A phenylalanine sits on a strand near the end of our target, a PhzF family phenazine biosynthesis protein from Sharpea, and an 84-residue minibinder gathers around it. Every structure and binding effect we will discuss comes from prediction rather than measurement.

Here is the target: MNVYKNPTCFSRWSVRDRMEEALGIRPIEAYIDRDLMLVLPDAASVRNLKPNLNKIKELEGLIVAVTAHADQEDFDCISRVFAPKLGIPEDPVTGSTHCMITPYWCHRLRKQELICFQASERSGILSTKLCGDRVKVAGQAVLFSKGTILED

And here is the starting binder: NIDIRFWYNAALNTVTARLRDDDGNVVQETLPAVWRDGEYRARFRLRIGDRVLIIRVFIRLNGSVRIVIRFQGRRIVAYRHLPQ

Backbone model:
């Protein structure tokens, strides 16, 4: 389990034409800290997003996260994370961006714990908890390899 | 012989390696997968009994995994895919 410090929301960021150009859809809200978090209208917008990575690289923030309220009852929110400035086109599962995503949705949903879906190609489920000024992130370990090394 | 198993935690982007030998010794370690040269990587140095294994795990964004184990002068390579 990783623990991330809850960032201060330094300020709301204005939604800009360049964000719409980079995403193909206009965000409804924007927030900036080290990373840029963009709230999209619905879960389908997050899943179906075809990002222009070159234009995303020109946006503010080190990492760009998009998020929406989930449309499946098993999840509270859905997200995708793009980090072209770091050489990662889309991160499959990103625990650190939940220092922004989790407080945002905890406040809106009046919850302290969330089940979050990251809708990359591989996808992933994150369990998060807002604990004062910190965000705890957890997930499940899955066996992917088993073998025997012979010594003789 | 040495039984070796690997787990991946996608939420934390961590790899866990566990070794068990015929004498019942067990060692387990969990490391973050660190982005480097276009892929995620984890490197273990594990001691079990009087043996040392150097294990490198390379994880591509599409879920392809390459595992390289160095043990007693041997180099063992395995290819896997993360679930789902």
């Amino acid at each position: 389990m990783n623990v991330y410090k809850n960032p201060t929301c330094f300020s709301r960021w204005s939604v800009r034409d360049r964000m719409e150009e980079a995403l193909g859809i206009r965000p409804i809200e924007a927030y900036i800290d080290r990373d840029l978090m963009l709230v999209l209208p619905d879960a389908a917008s997050v899943r179906n997003l075809k990002p222009n990575l070159n234009k995303i690289k020109e946006l503010e923030g080190l990492i760009v996260a998009v998020t929406a309220h989930a449309d499946q009852e098993d999840f509270d929110c859905i997200s995708r994370v793009f980090a072209p400035k770091l050489g990662i086109p889309e991160d499959p599962v990103t625990g650190s961006t939940h220092c922004m995503i989790t407080p945002y949705w905890c406040h809106r949903l009046r919850k302290q714990e969330l089940i979050c879906f990251q809708a990359s190609e591989r996808s992933g489920i994150l369990s998060t908890k807002l604990c004062g000024d910190r965000v705890k992130v957890a997930g499940q370990a899955v066996l992917f390899s088993k073998g025997t090394i012979l010594e003789d | 012989n040495i039984d070796i198993r690997f787990w991946y935690n996608a939420a934390l982007n961590t790899v866990t390696a566990r070794l068990r030998d015929d004498d019942g010794n067990v060692v387990q370690e969990t490391l973050p997968a660190v982005w480097r040269d276009g892929e995620y990587r984890a490197r273990f140095r594990l001691r079990i009994g009087d043996r040392v294994l150097i294990i490198r795990v390379f994880i591509r964004l599409n879920g392809s995994v390459r595992i390289v184990i160095r043990f007693q002068g041997r180099r063992i390579v395995a290819y896997r895919h993360l679930p789902q």

That phenylalanine is Phe144. The binder's first strand pairs with the target backbone from Val142 to Ile149, while neighboring binder strands cover the side chains. Each trial starts from the current lead and is judged against it.

What we model first is I4T, in that pairing strand, and it appears to leave binding unaffected. Threonine keeps the backbone pairing with the target's Gly147 and trades packing on that glycine for a side-chain hydrogen bond. The exchange seems even, and the starting design stays.

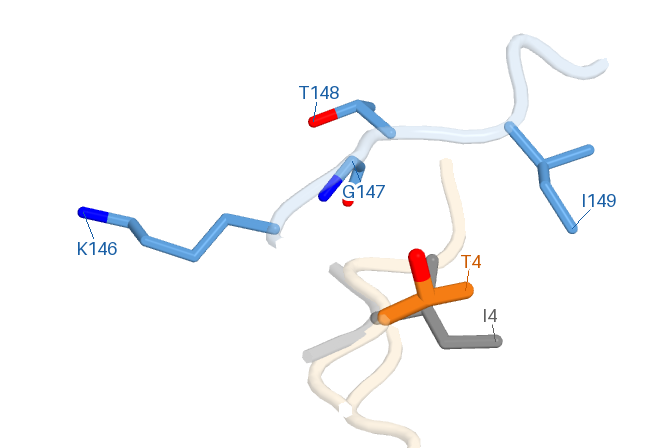
I4T beside the target's Lys146 to Ile149, with the old side chain gray, the new one orange and target residues blue. In every panel, a dashed line is a polar contact in that particular model; the text counts only contacts that most of the models share.

Given R60K, in the sixth strand, the variant is expected to roughly equal the current lead. Neither positive side chain makes steady contact with the target, and we keep arginine.

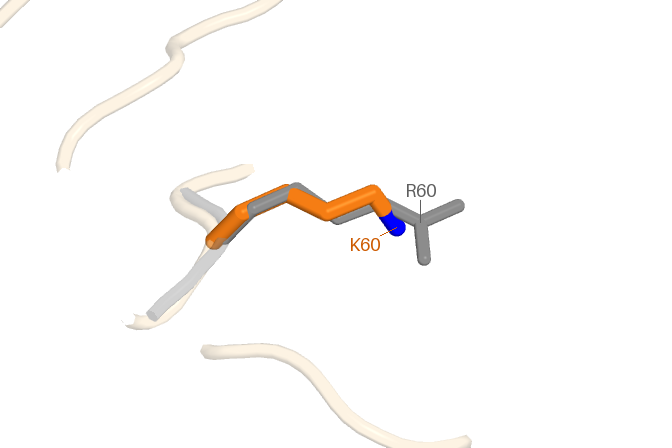
R60K, with no target residue close enough to draw.

F6Y and I69L, applied together, yield a binder predicted to be about equivalent. Tyrosine in the first strand still pairs and packs with the target's Phe144 and Ser145, and leucine in the seventh still rests on its Ile149. Neither conservative substitution is carried forward.

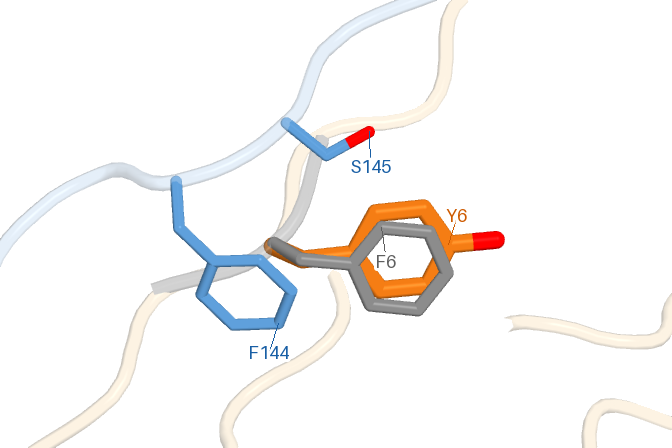
F6Y against the target's Phe144 and Ser145.

The A10Q variant is predicted to bind better. In the loop after the first strand, alanine only touches the target's Val93. Glutamine reaches Pro92 and hydrogen-bonds to Arg122 and the backbone of Arg122 and Ser123. Its length and amide tip probably explain the gain, and this becomes the current lead.

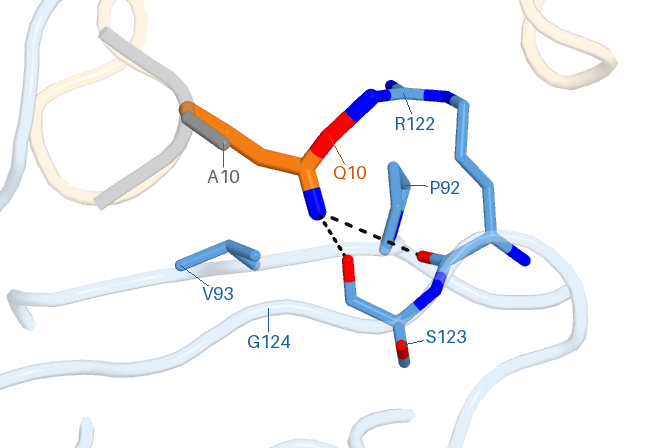
A10Q among the target's Pro92, Val93, Arg122, Ser123 and Gly124.

F6H in the binder is expected to raise affinity, and we carry it forward. Histidine makes the same contacts as phenylalanine with the target's Phe144 and Ser145. The binder's Arg80 gains a hydrogen bond to the target's Lys146 backbone, but that also appears with I4T, without benefit. So the contacts leave this gain unexplained.

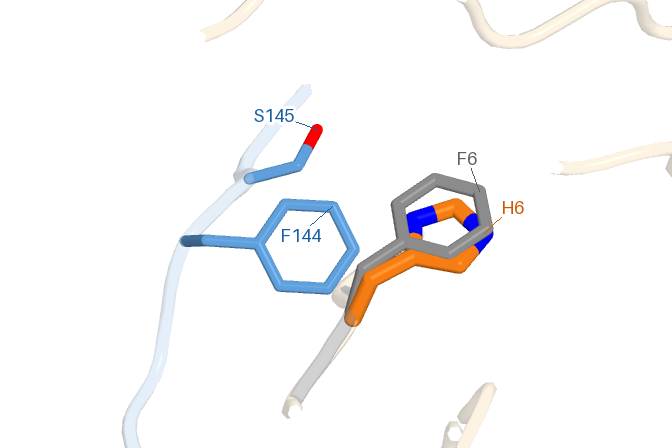
F6H beside the target's Phe144 and Ser145.

Next we model N1H, at the binder's amino terminus, and it appears to impair binding. Histidine still lies against the target's Thr148 and Leu150 but loses asparagine's hydrogen bonds with Glu151. Perhaps the ring fits poorly here. We keep asparagine.

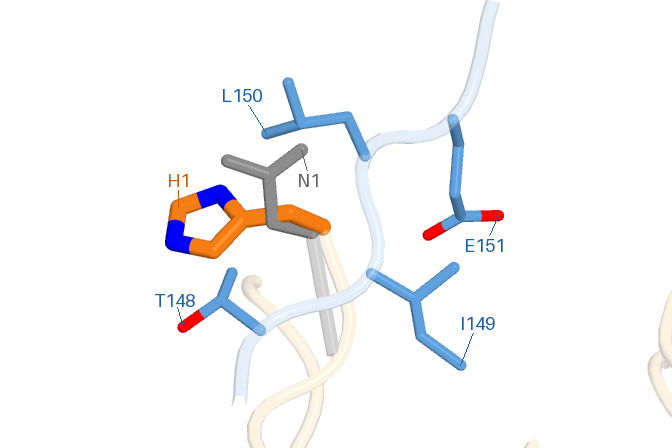
N1H alongside the target's Thr148 to Glu151.

Given I67V, in the seventh strand, the variant is expected to match the current lead. Isoleucine only grazes the target's Phe144 and Ser145, and valine grazes Phe144, so the missing carbon apparently matters little. Isoleucine stays.

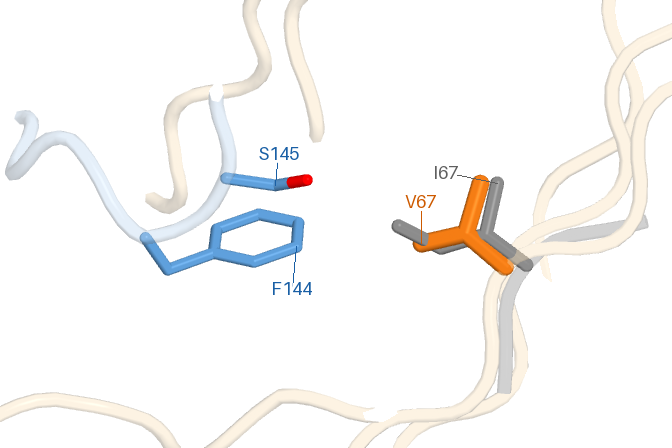
I67V near the target's Phe144 and Ser145.

W7V and P83Y, applied together, yield a much looser binder in the prediction. Valine in the first strand touches the same target residues as tryptophan, Ala141 to Leu143, though it has far less surface to offer. Tyrosine, in the binder's tail, meets the target's Arg122 instead of Val142. Meanwhile the binder's Asn9 loses its hold on the target's Gly139 and Gln140. We cannot assign the loss to either substitution, and both are dropped.

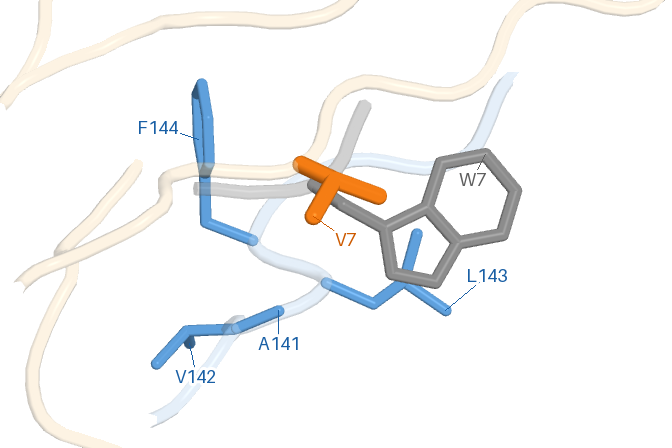
W7V over the target's Ala141 to Phe144.

The V15K variant is predicted to bind far worse, and we set it aside. Valine, in the second strand, sits against the target's Phe144. With lysine the complex cannot be placed reliably, so we can only infer that a long, charged side chain is unwelcome beside that ring.

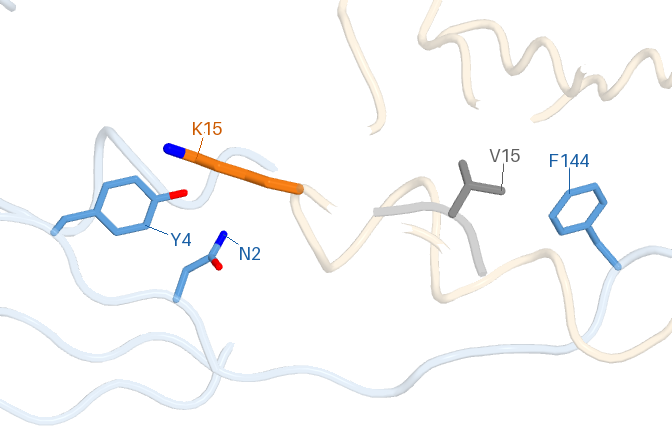
V15K laid onto the earlier design's pose, near the target's Asn2, Tyr4 and Phe144.

W35V, in the binder's fourth strand, is expected to lower affinity sharply. Tryptophan leans on the target's Ile88 and hydrogen-bonds to the backbone of its Leu86. Valine still touches Ile88 but lacks both the broad ring and its NH donor, which probably accounts for the loss. Tryptophan stays.

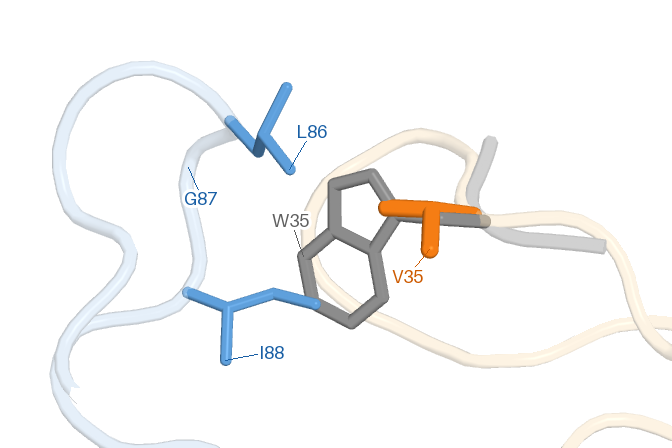
W35V beside the target's Leu86, Gly87 and Ile88.

Now we model G63E, in the seventh strand, and it appears to impair binding severely. Glycine lies just within reach of the target's Arg122, so you might imagine a salt bridge, yet no dependable arrangement of the complex emerges. The position may need glycine's small size or backbone freedom, and we retain it.

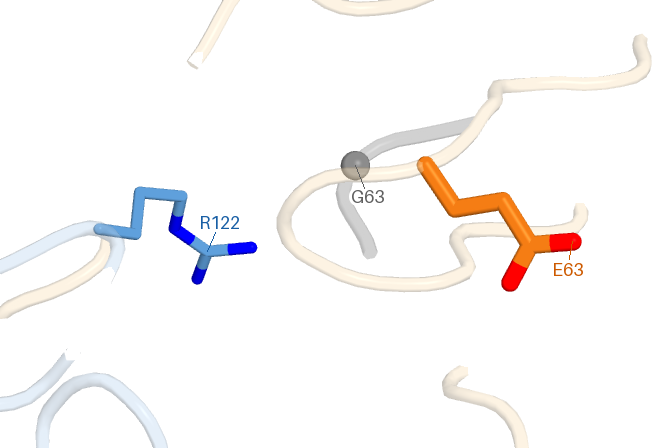
G63E laid onto the earlier design's pose, near the target's Arg122.

Given N9D, at the end of the first strand, the variant is expected to fall short of the current lead. Asparagine hydrogen-bonds to the target's Gly139 backbone and nestles against Gly139, Gln140 and Ala141. Aspartate keeps the packing but bonds to the Gln140 backbone instead, plausibly because it has no amide hydrogen to donate. The binder's Gln10 also loses its bond to the target's Ser123. We keep asparagine.

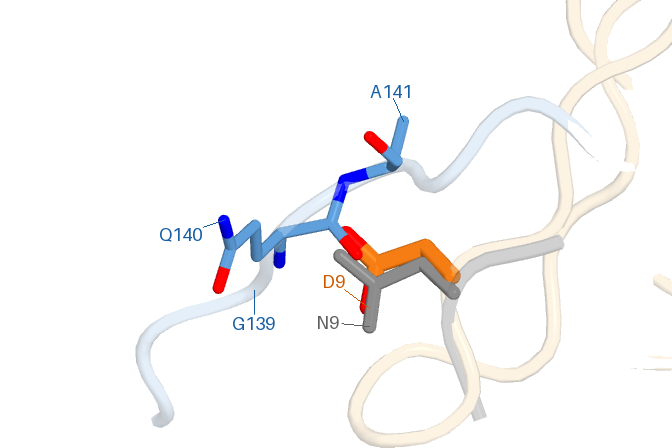
N9D against the target's Gly139, Gln140 and Ala141.

N9A, applied to the current lead, yields a far looser predicted binder and is dropped. Alanine reaches only the target's Ala141, giving up the hydrogen bond and much of the packing.

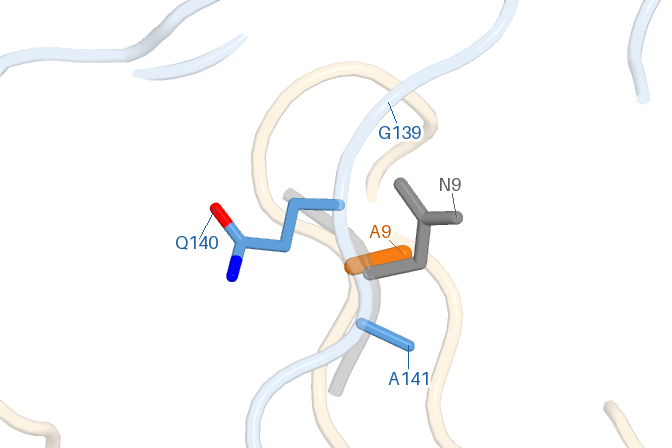
N9A facing the target's Gly139, Gln140 and Ala141.

The L53I variant is predicted to bind about as well. In the sixth strand, either isomer merely brushes the target's Ile149, so the branching seems unimportant. Leucine stays.

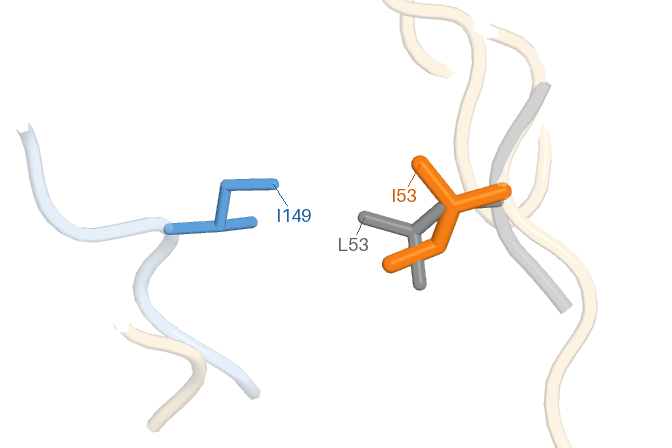
L53I near the target's Ile149.

N9L in the binder is expected to lower affinity greatly, and is also dropped. Leucine touches the same target residues as asparagine, Gly139 to Ala141, but its side chain cannot hydrogen-bond. Filling the space is apparently not enough. Aspartate, which retains a polar contact, costs less than alanine or leucine, suggesting that the hydrogen bond is central here.

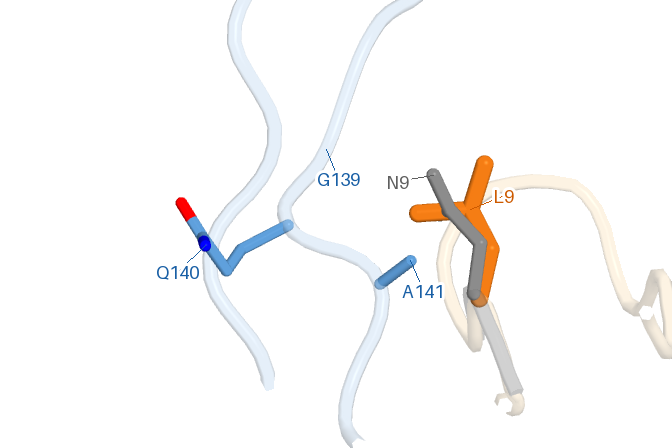
N9L beside the target's Gly139, Gln140 and Ala141.

Now we model N1G together with I4T, and the pair appears to enhance binding, so both are kept. Glycine gives up asparagine's hydrogen bonds with the target's Glu151 and hardly engages the target, so losing those bonds cannot be the whole story for N1H. Threonine adds its hydrogen bond to the target's Gly147 backbone and touches Ile149. Elsewhere, the binder's Leu61 backbone bonds to the target's Arg122, and its Ile67 settles on Phe144. I4T alone makes little difference in the starting design, but neither substitution is tested alone on this background, so the credit belongs to the pair.

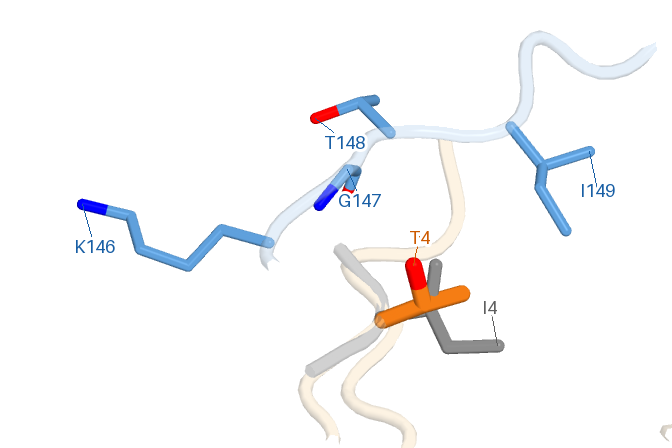
I4T alongside the target's Lys146, Gly147, Thr148 and Ile149.

Our best design therefore carries N1G, I4T, F6H and A10Q. It is predicted to bind far better than the starting design, with a confidently modeled interface.

Here is its sequence: GIDTRHWYNQALNTVTARLRDDDGNVVQETLPAVWRDGEYRARFRLRIGDRVLIIRVFIRLNGSVRIVIRFQGRRIVAYRHLPQ

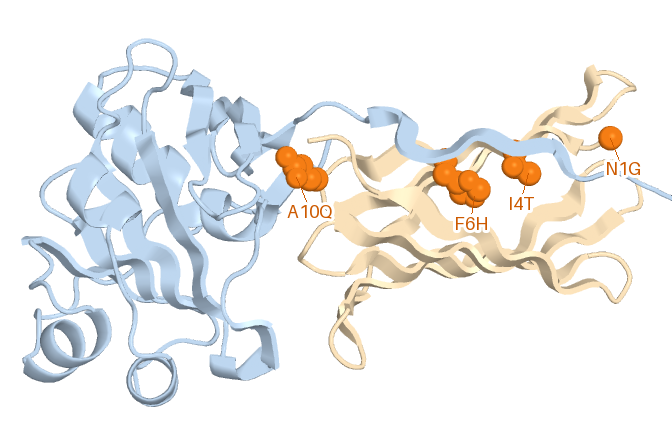
The whole final complex, target pale blue and binder pale orange, with side chains that differ from the start shown as orange spheres.

So what does this target want? The predictions favor a binder strand paired along the target's Val142 to Ile149, with histidine at binder position 6 and, as a combination, glycine at 1 and threonine at 4. Nonpolar side chains cover the target's Phe144 and Ile149, and modest reshaping at binder positions 53 and 67 is tolerated.

They also favor specific hydrogen-bonding side chains on the binder: Asn9 for the target's Gly139 backbone, Gln10 for its Arg122 and Ser123, and the large Trp35 for its Leu86 backbone and neighboring Ile88. They argue against replacing that Asn9, shrinking Trp35, combining W7V with P83Y, or putting histidine at position 1, lysine at 15 or glutamate at 63.